The target is a phage baseplate assembly protein from Neisseria.

Target sequence: MTDAENGRGQDTLAHIAQSIRNILFTRIGTRLMREEYGSFIPDLIDMPAGHAAIALIHQAAVTALARWKPRITVRRIQADTADLAAGKIKLTLDVTLADGGERTYRIK

Starting nanobody, numbered sequentially along the chain: QVQLVESGGGLVQAGGSLRLSCAASGFSVSIFYMAWYRQAPGKEREWVAAIFPVGSYTKYADSVKGRFTISRDNAKNTVYLQMNSLKPEDTAVYYCYVDSLDGYWGQGTQVTVSA

Computed backbone of the complex, before any changes:
Amino acid sequence: MTDAENGRGQDTLAHIAQSIRNILFTRIGTRLMREEYGSFIPDLIDMPAGHAAIALIHQAAVTALARWKPRITVRRIQADTADLAAGKIKLTLDVTLADGGERTYRIK
Amino acid sequence: QVQLVESGGGLVQAGGSLRLSCAASGFSVSIFYMAWYRQAPGKEREWVAAIFPVGSYTKYADSVKGRFTISRDNAKNTVYLQMNSLKPEDTAVYYCYVDSLDGYWGQGTQVTVSA
Repeated sequence: MTDAENGRGQDTLAHIAQSIRNILFTRIGTRLMREEYGSFIPDLIDMPAGHAAIALIHQAAVTALARWKPRITVRRIQADTADLAAGKIKLTLDVTLADGGERTYRIK
Repeated sequence: QVQLVESGGGLVQAGGSLRLSCAASGFSVSIFYMAWYRQAPGKEREWVAAIFPVGSYTKYADSVKGRFTISRDNAKNTVYLQMNSLKPEDTAVYYCYVDSLDGYWGQGTQVTVSA
């Protein structure tokens, strides 16, 4: 991110965050012309919290982001499933952007 | 190479039953999210049921809950959709989906439920 593009860079970072949120919380098959878009995270609502839910959320997020944001690299995913039965999933993603910059995204 | 082949569709009277099969090759059905979707003419593709890779958890759309059952047979590398108490509203092309690296759809199998 350059200084001349810091405003555009921050708009781009906000667009990246919104894109990540959209990918992870859109059920696959709901977008016309892009039936593979999204993830299976929405289908995990009401699953019991625990290691299985965390493993599934990790698999869904890694797979979906590799497919739809291939220019970022996900270094770490941390899932908070305490409220999963209430339909709430909170994610912390540590990523490396295409320009080499490291960012942490908190998605809820 | 990944391939999904659906079968078991056909014409059935309301109240009847069908079992759809999704035979998979190129991956193991046990390690990926798999789902059935359907698409009626003039409508968008609709999620129907899913089976998850861990614990064999399943989930269903409200419209089919209690009537449809998704299952997998790891030895046959096949996912099934048992459809009971079929209604004319269930008429659609049914698609199998696997959420692997690239996401793959089968070619679909037609289910027609007559009144």

Every structure and binding outcome here comes from computation, and nothing has been measured.

The first variant puts S100F and L101Y into the nanobody's CDR3, and predicted affinity falls. In the parent sequence, both positions hydrogen bond to target R67 through their backbones. Two aromatic rings may disturb that arrangement, but the variant cannot be placed reliably enough to tell.

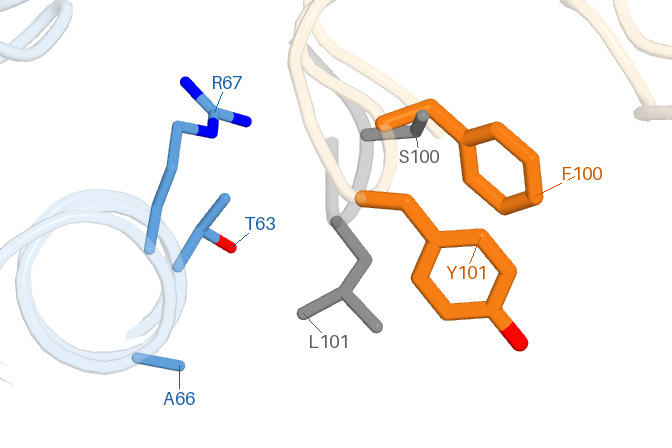
S100F and L101Y near target T63, A66 and R67, with old side chains in gray, new ones in orange and target residues in blue. In every panel, a dashed line is a polar contact in that particular model; the text counts only contacts that most of the models share.

S100K with D102Y is predicted to be deleterious. Nanobody S100 hydrogen bonds to target R67, while D102 only grazes E36 and R67. Adding a positive charge and removing a negative one beside an arginine could be unfavorable, though the new contacts are uncertain.

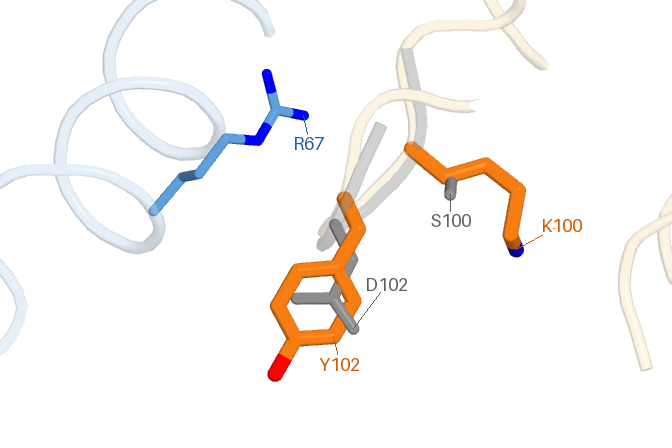
S100K and D102Y beside target R67.

Pairing P53S in CDR2 with D99Q in CDR3 has a negative predicted effect. Nanobody P53 rests against target L56, and D99 lies against target I28 and F40 while forming a salt bridge with R67. The variant, whose pose is unclear, gives up a rigid nonpolar ring and a charge without adding much hydrophobic surface in return.

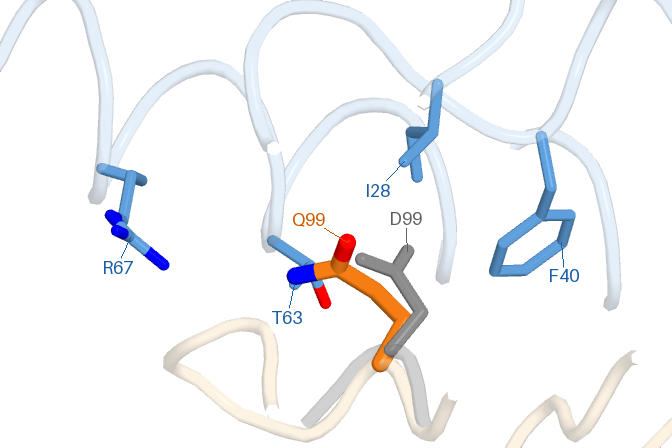
D99Q among target I28, F40, T63 and R67.

With F52I and L101Y, predicted affinity falls sharply. Nanobody F52 in CDR2 contacts target F40, D43, L44 and L56, a mostly hydrophobic helical patch that a smaller, branched isoleucine probably covers less well. The binding mode is unresolved, and L101Y, at a backbone contact with target R67, may share the blame.

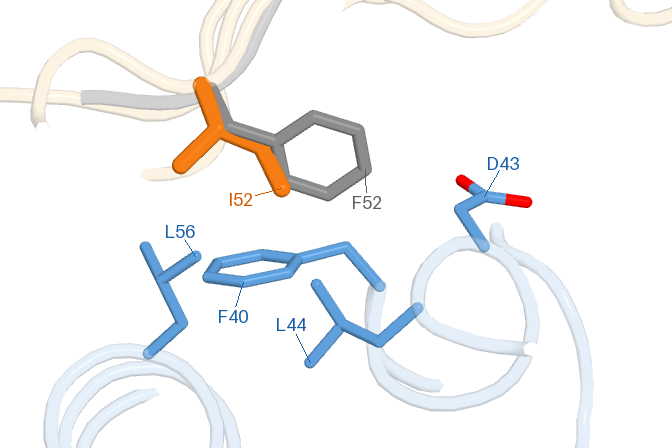
F52I with target F40, D43, L44 and L56, the variant overlaid on the earlier design's pose.

F52Y plus V54I is strongly disfavored by the calculation, and no dependable complex emerges. Both original residues touch target L56. Tyrosine keeps the ring at 52 but may push a hydroxyl into nonpolar surroundings, and the effect of the larger isoleucine at 54 cannot be separated from that.

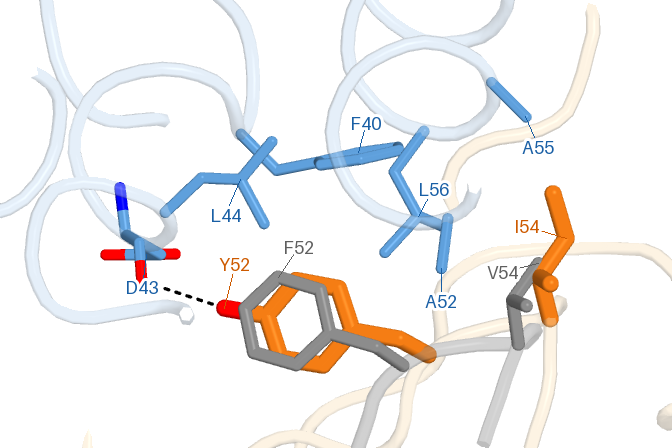
F52Y and V54I with target F40, D43, L44, A52, A55 and L56.

The combination of P53I and D99N is predicted to be highly deleterious. Isoleucine could in principle contact target L56, but it lacks proline's restraint on the loop. Asparagine keeps aspartate's size while losing the salt bridge to target R67. Without a trustworthy pose, either explanation is tentative.

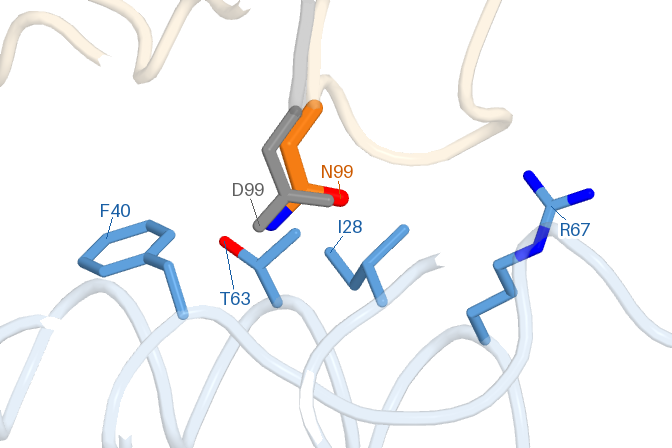
D99N near target I28, F40, T63 and R67.

P53L and Y57T, both in CDR2, bring a large drop in predicted affinity. Nanobody Y57 leans on target M47, which a short threonine may not reach. The new interface is poorly defined, but the proline against target L56 has again been replaced, so loop shape may matter alongside hydrophobicity.

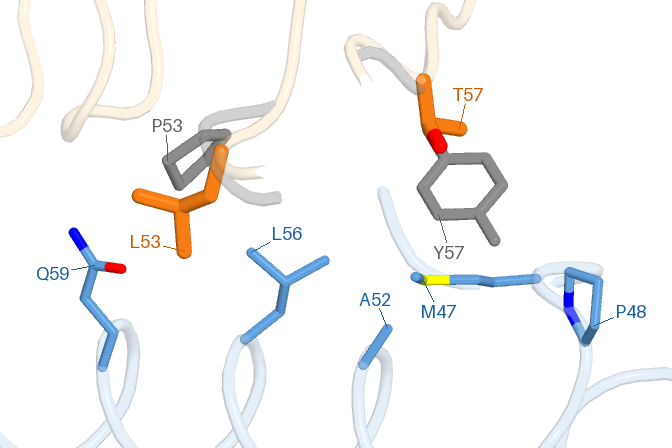
P53L and Y57T with target M47, P48, A52, L56 and Q59, the variant overlaid on the earlier design's pose.

With V54F and D99Y, predicted affinity rises. Nanobody F54 keeps the contact with target L56, and Y99 still lies against target I28 and F40, although the salt bridge to R67 is gone. That bridge is evidently dispensable in this combination, perhaps because larger rings cover the hydrophobic surface better.

The pose also shifts. Nanobody Y33 leaves target D43, hydrogen bonds to the backbone of L56, and gains packing and a backbone hydrogen bond with Q59. Framework Y37 loses its hydrogen bond to the backbone of target I28. Neither mutation can be credited alone, and both go forward as the new parent sequence.

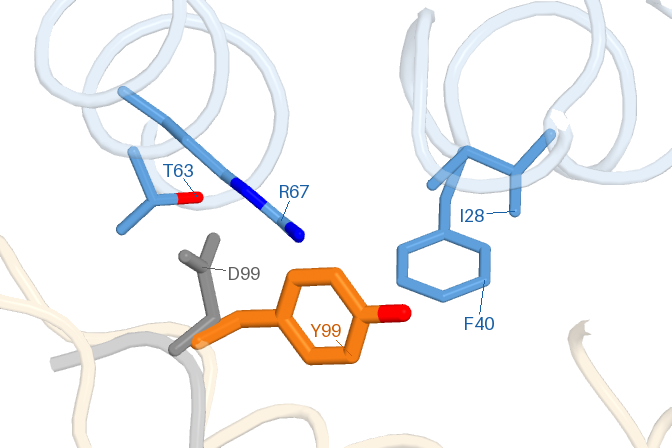
D99Y with target I28, F40, T63 and R67, the old binder overlaid on the new pose.

On this background, the predicted effect of Y33F with S100Y is strongly negative. Nanobody Y33 in CDR1 now sits against target F40, Q59 and A60, and phenylalanine lacks the hydroxyl that can bond to the L56 backbone. S100 only brushes target T63, where tyrosine might be too bulky. The model offers no firm placement to distinguish these causes.

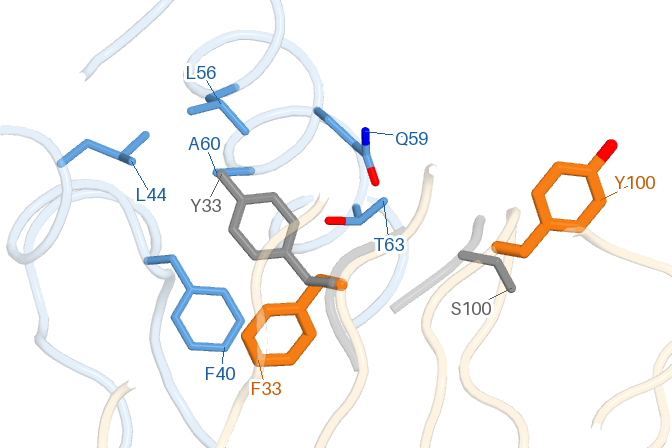
Y33F and S100Y with target F40, L44, L56, Q59, A60 and T63, the variant overlaid on the earlier design's pose.

Y57E together with Y99Q sends predicted affinity steeply down and leaves the pose in doubt. The two nanobody tyrosines cover hydrophobic target residues, M47 for Y57 and I28 and F40 for Y99. Glutamate and glutamine are probably poor substitutes on such surfaces.

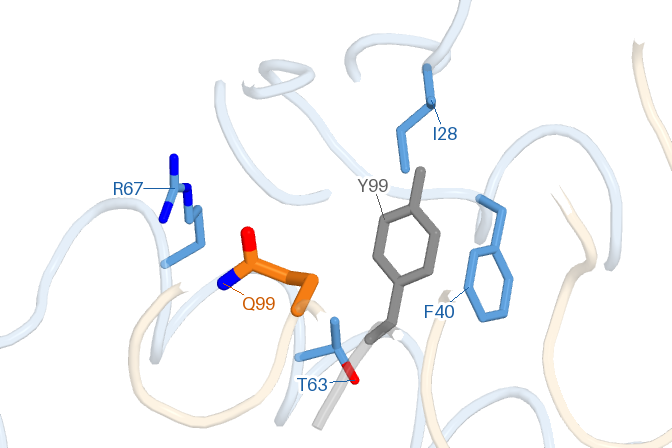
Y99Q near target I28, F40, T63 and R67.

The calculation heavily disfavors F32R with P53Q. Nanobody F32 has only marginal contact with target Q59, so its contacts explain little. Glutamine at 53 puts a flexible polar chain where proline met target L56, a plausible cost that the uncertain structure cannot confirm.

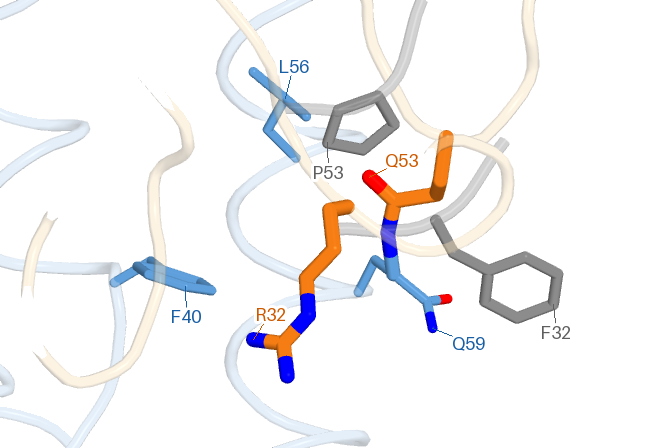
F32R and P53Q with target F40, L56 and Q59.

Y33V and Y97I are together predicted to be very deleterious. Valine at 33 cannot supply the ring against target F40, Q59 and A60 or a side-chain hydrogen bond to L56. Isoleucine at 97 removes a CDR3 ring lying against target R67. Both may leave gaps, though the resulting contacts are unknown.

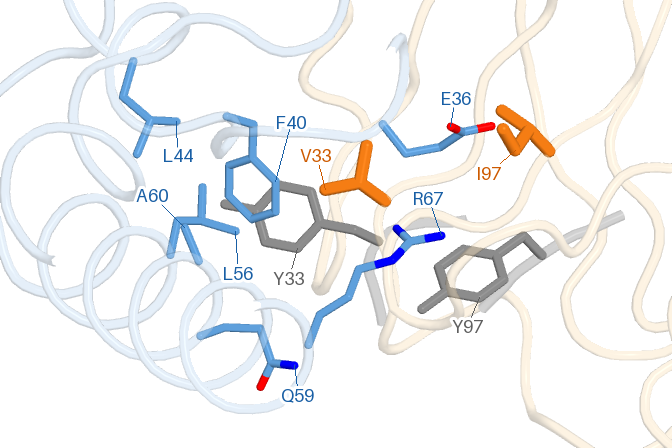
Y33V and Y97I with target E36, F40, L44, L56, Q59, A60 and R67.

Predicted affinity also falls a long way for Y33E with Y97V, again without a settled pose. The same two aromatic contacts are removed. Glutamate can accept hydrogen bonds, but it would not normally replace tyrosine as a donor to a backbone carbonyl, and it brings charge close to target F40.

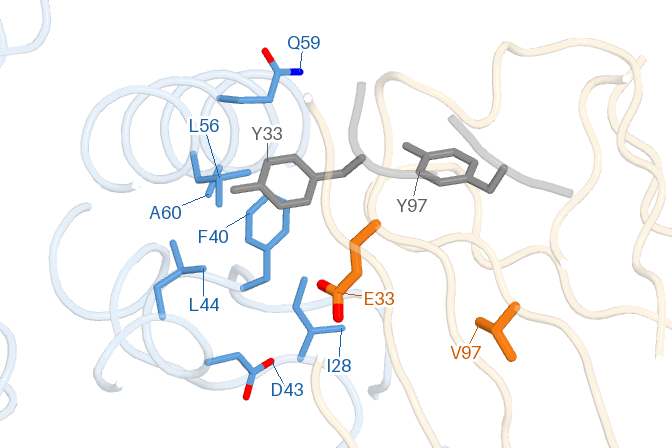
Y33E and Y97V with target I28, F40, D43, L44, L56, Q59 and A60.

S28T with L101P is predicted to be beneficial. Nanobody position 28 in CDR1 has no consistent target contact before or after. At 101, leucine touched target V62, whereas proline sits against A66 and may stiffen CDR3. That makes L101P the likelier contributor, although it is not tested alone.

Elsewhere, nanobody F32 gains contact with target T63, and Y37 now meets target E35 and hydrogen bonds to its backbone. A like-charge approach between nanobody E46 and target E35 disappears. So do the Y33 backbone hydrogen bond to target Q59 and the W47 contact with target I28. Both mutations join the parent sequence.

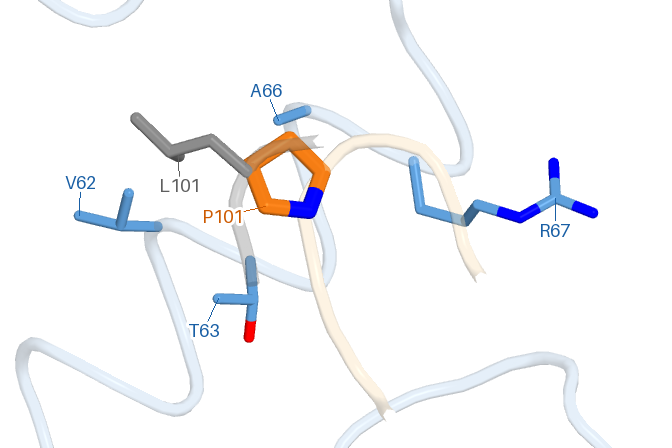
L101P beside target V62, T63, A66 and R67.

For K59Q with P101L, the predicted effect is large and negative. Nanobody K59 in CDR2 forms a salt bridge with target D43, despite lying near the positive R27. Glutamine gives up that bridge, while leucine removes the proline against target A66. An earlier parent sequence tolerated L101, which points toward K59Q, but the ill-defined complex leaves this an inference.

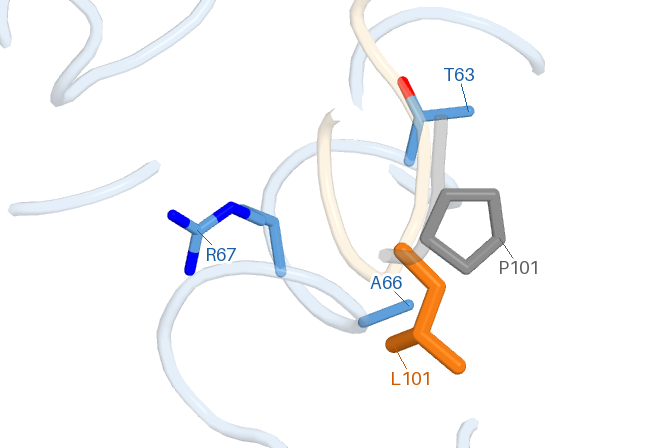
P101L with target T63, A66 and R67, the variant overlaid on the earlier design's pose.

Y33V with D102S lowers predicted affinity greatly and yields no convincing pose. Nanobody D102 makes only glancing contact with target R67. Losing the Y33 ring and its hydrogen bond to target L56 is the more plausible cause, consistent with every other variant that changes this position.

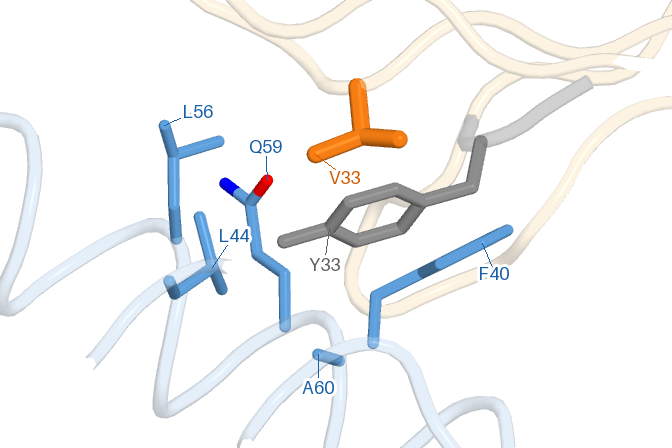
Y33V with target F40, L44, L56, Q59 and A60.

The best design carries S28T, V54F, D99Y and L101P. It is strongly favored over the start by the calculation, with a moderately confident predicted interface.

Final sequence: QVQLVESGGGLVQAGGSLRLSCAASGFTVSIFYMAWYRQAPGKEREWVAAIFPFGSYTKYADSVKGRFTISRDNAKNTVYLQMNSLKPEDTAVYYCYVYSPDGYWGQGTQVTVSA

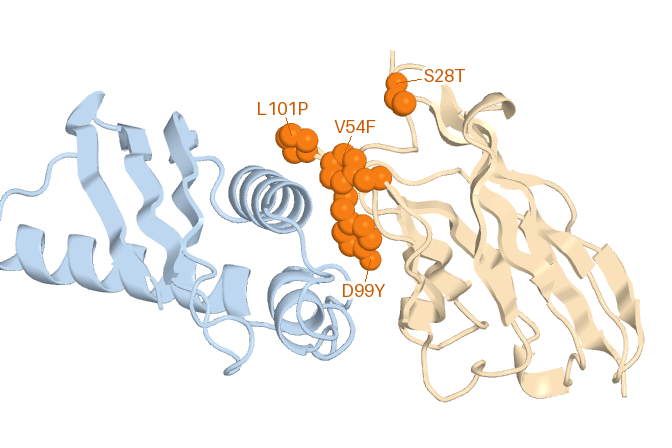
The whole final complex, with the target in pale blue, the nanobody in pale orange and side chains that differ from the start as orange spheres.

For this target, the predictions favor aromatic coverage of the hydrophobic surface. Nanobody F52 covers target F40, L44 and L56, with P53 and F54 also against L56. Y99 covers target I28 and F40, and Y57 reaches M47. Position 33 appears to need tyrosine, with its ring against target F40, Q59 and A60 and its hydrogen bond to the L56 backbone.

Around that core, the favored design has a positive K59 opposite target D43 and a compact P101 against target A66. Nanobody Y37, Y97 and W105 lie against target E36.

The predictions argue against shrinking the interface aromatics or swapping them for flexible polar residues, replacing P53, adding a hydroxyl at 52, or putting large side chains at 100. Because every variant changes two positions, these preferences are inferred from pairs of mutations.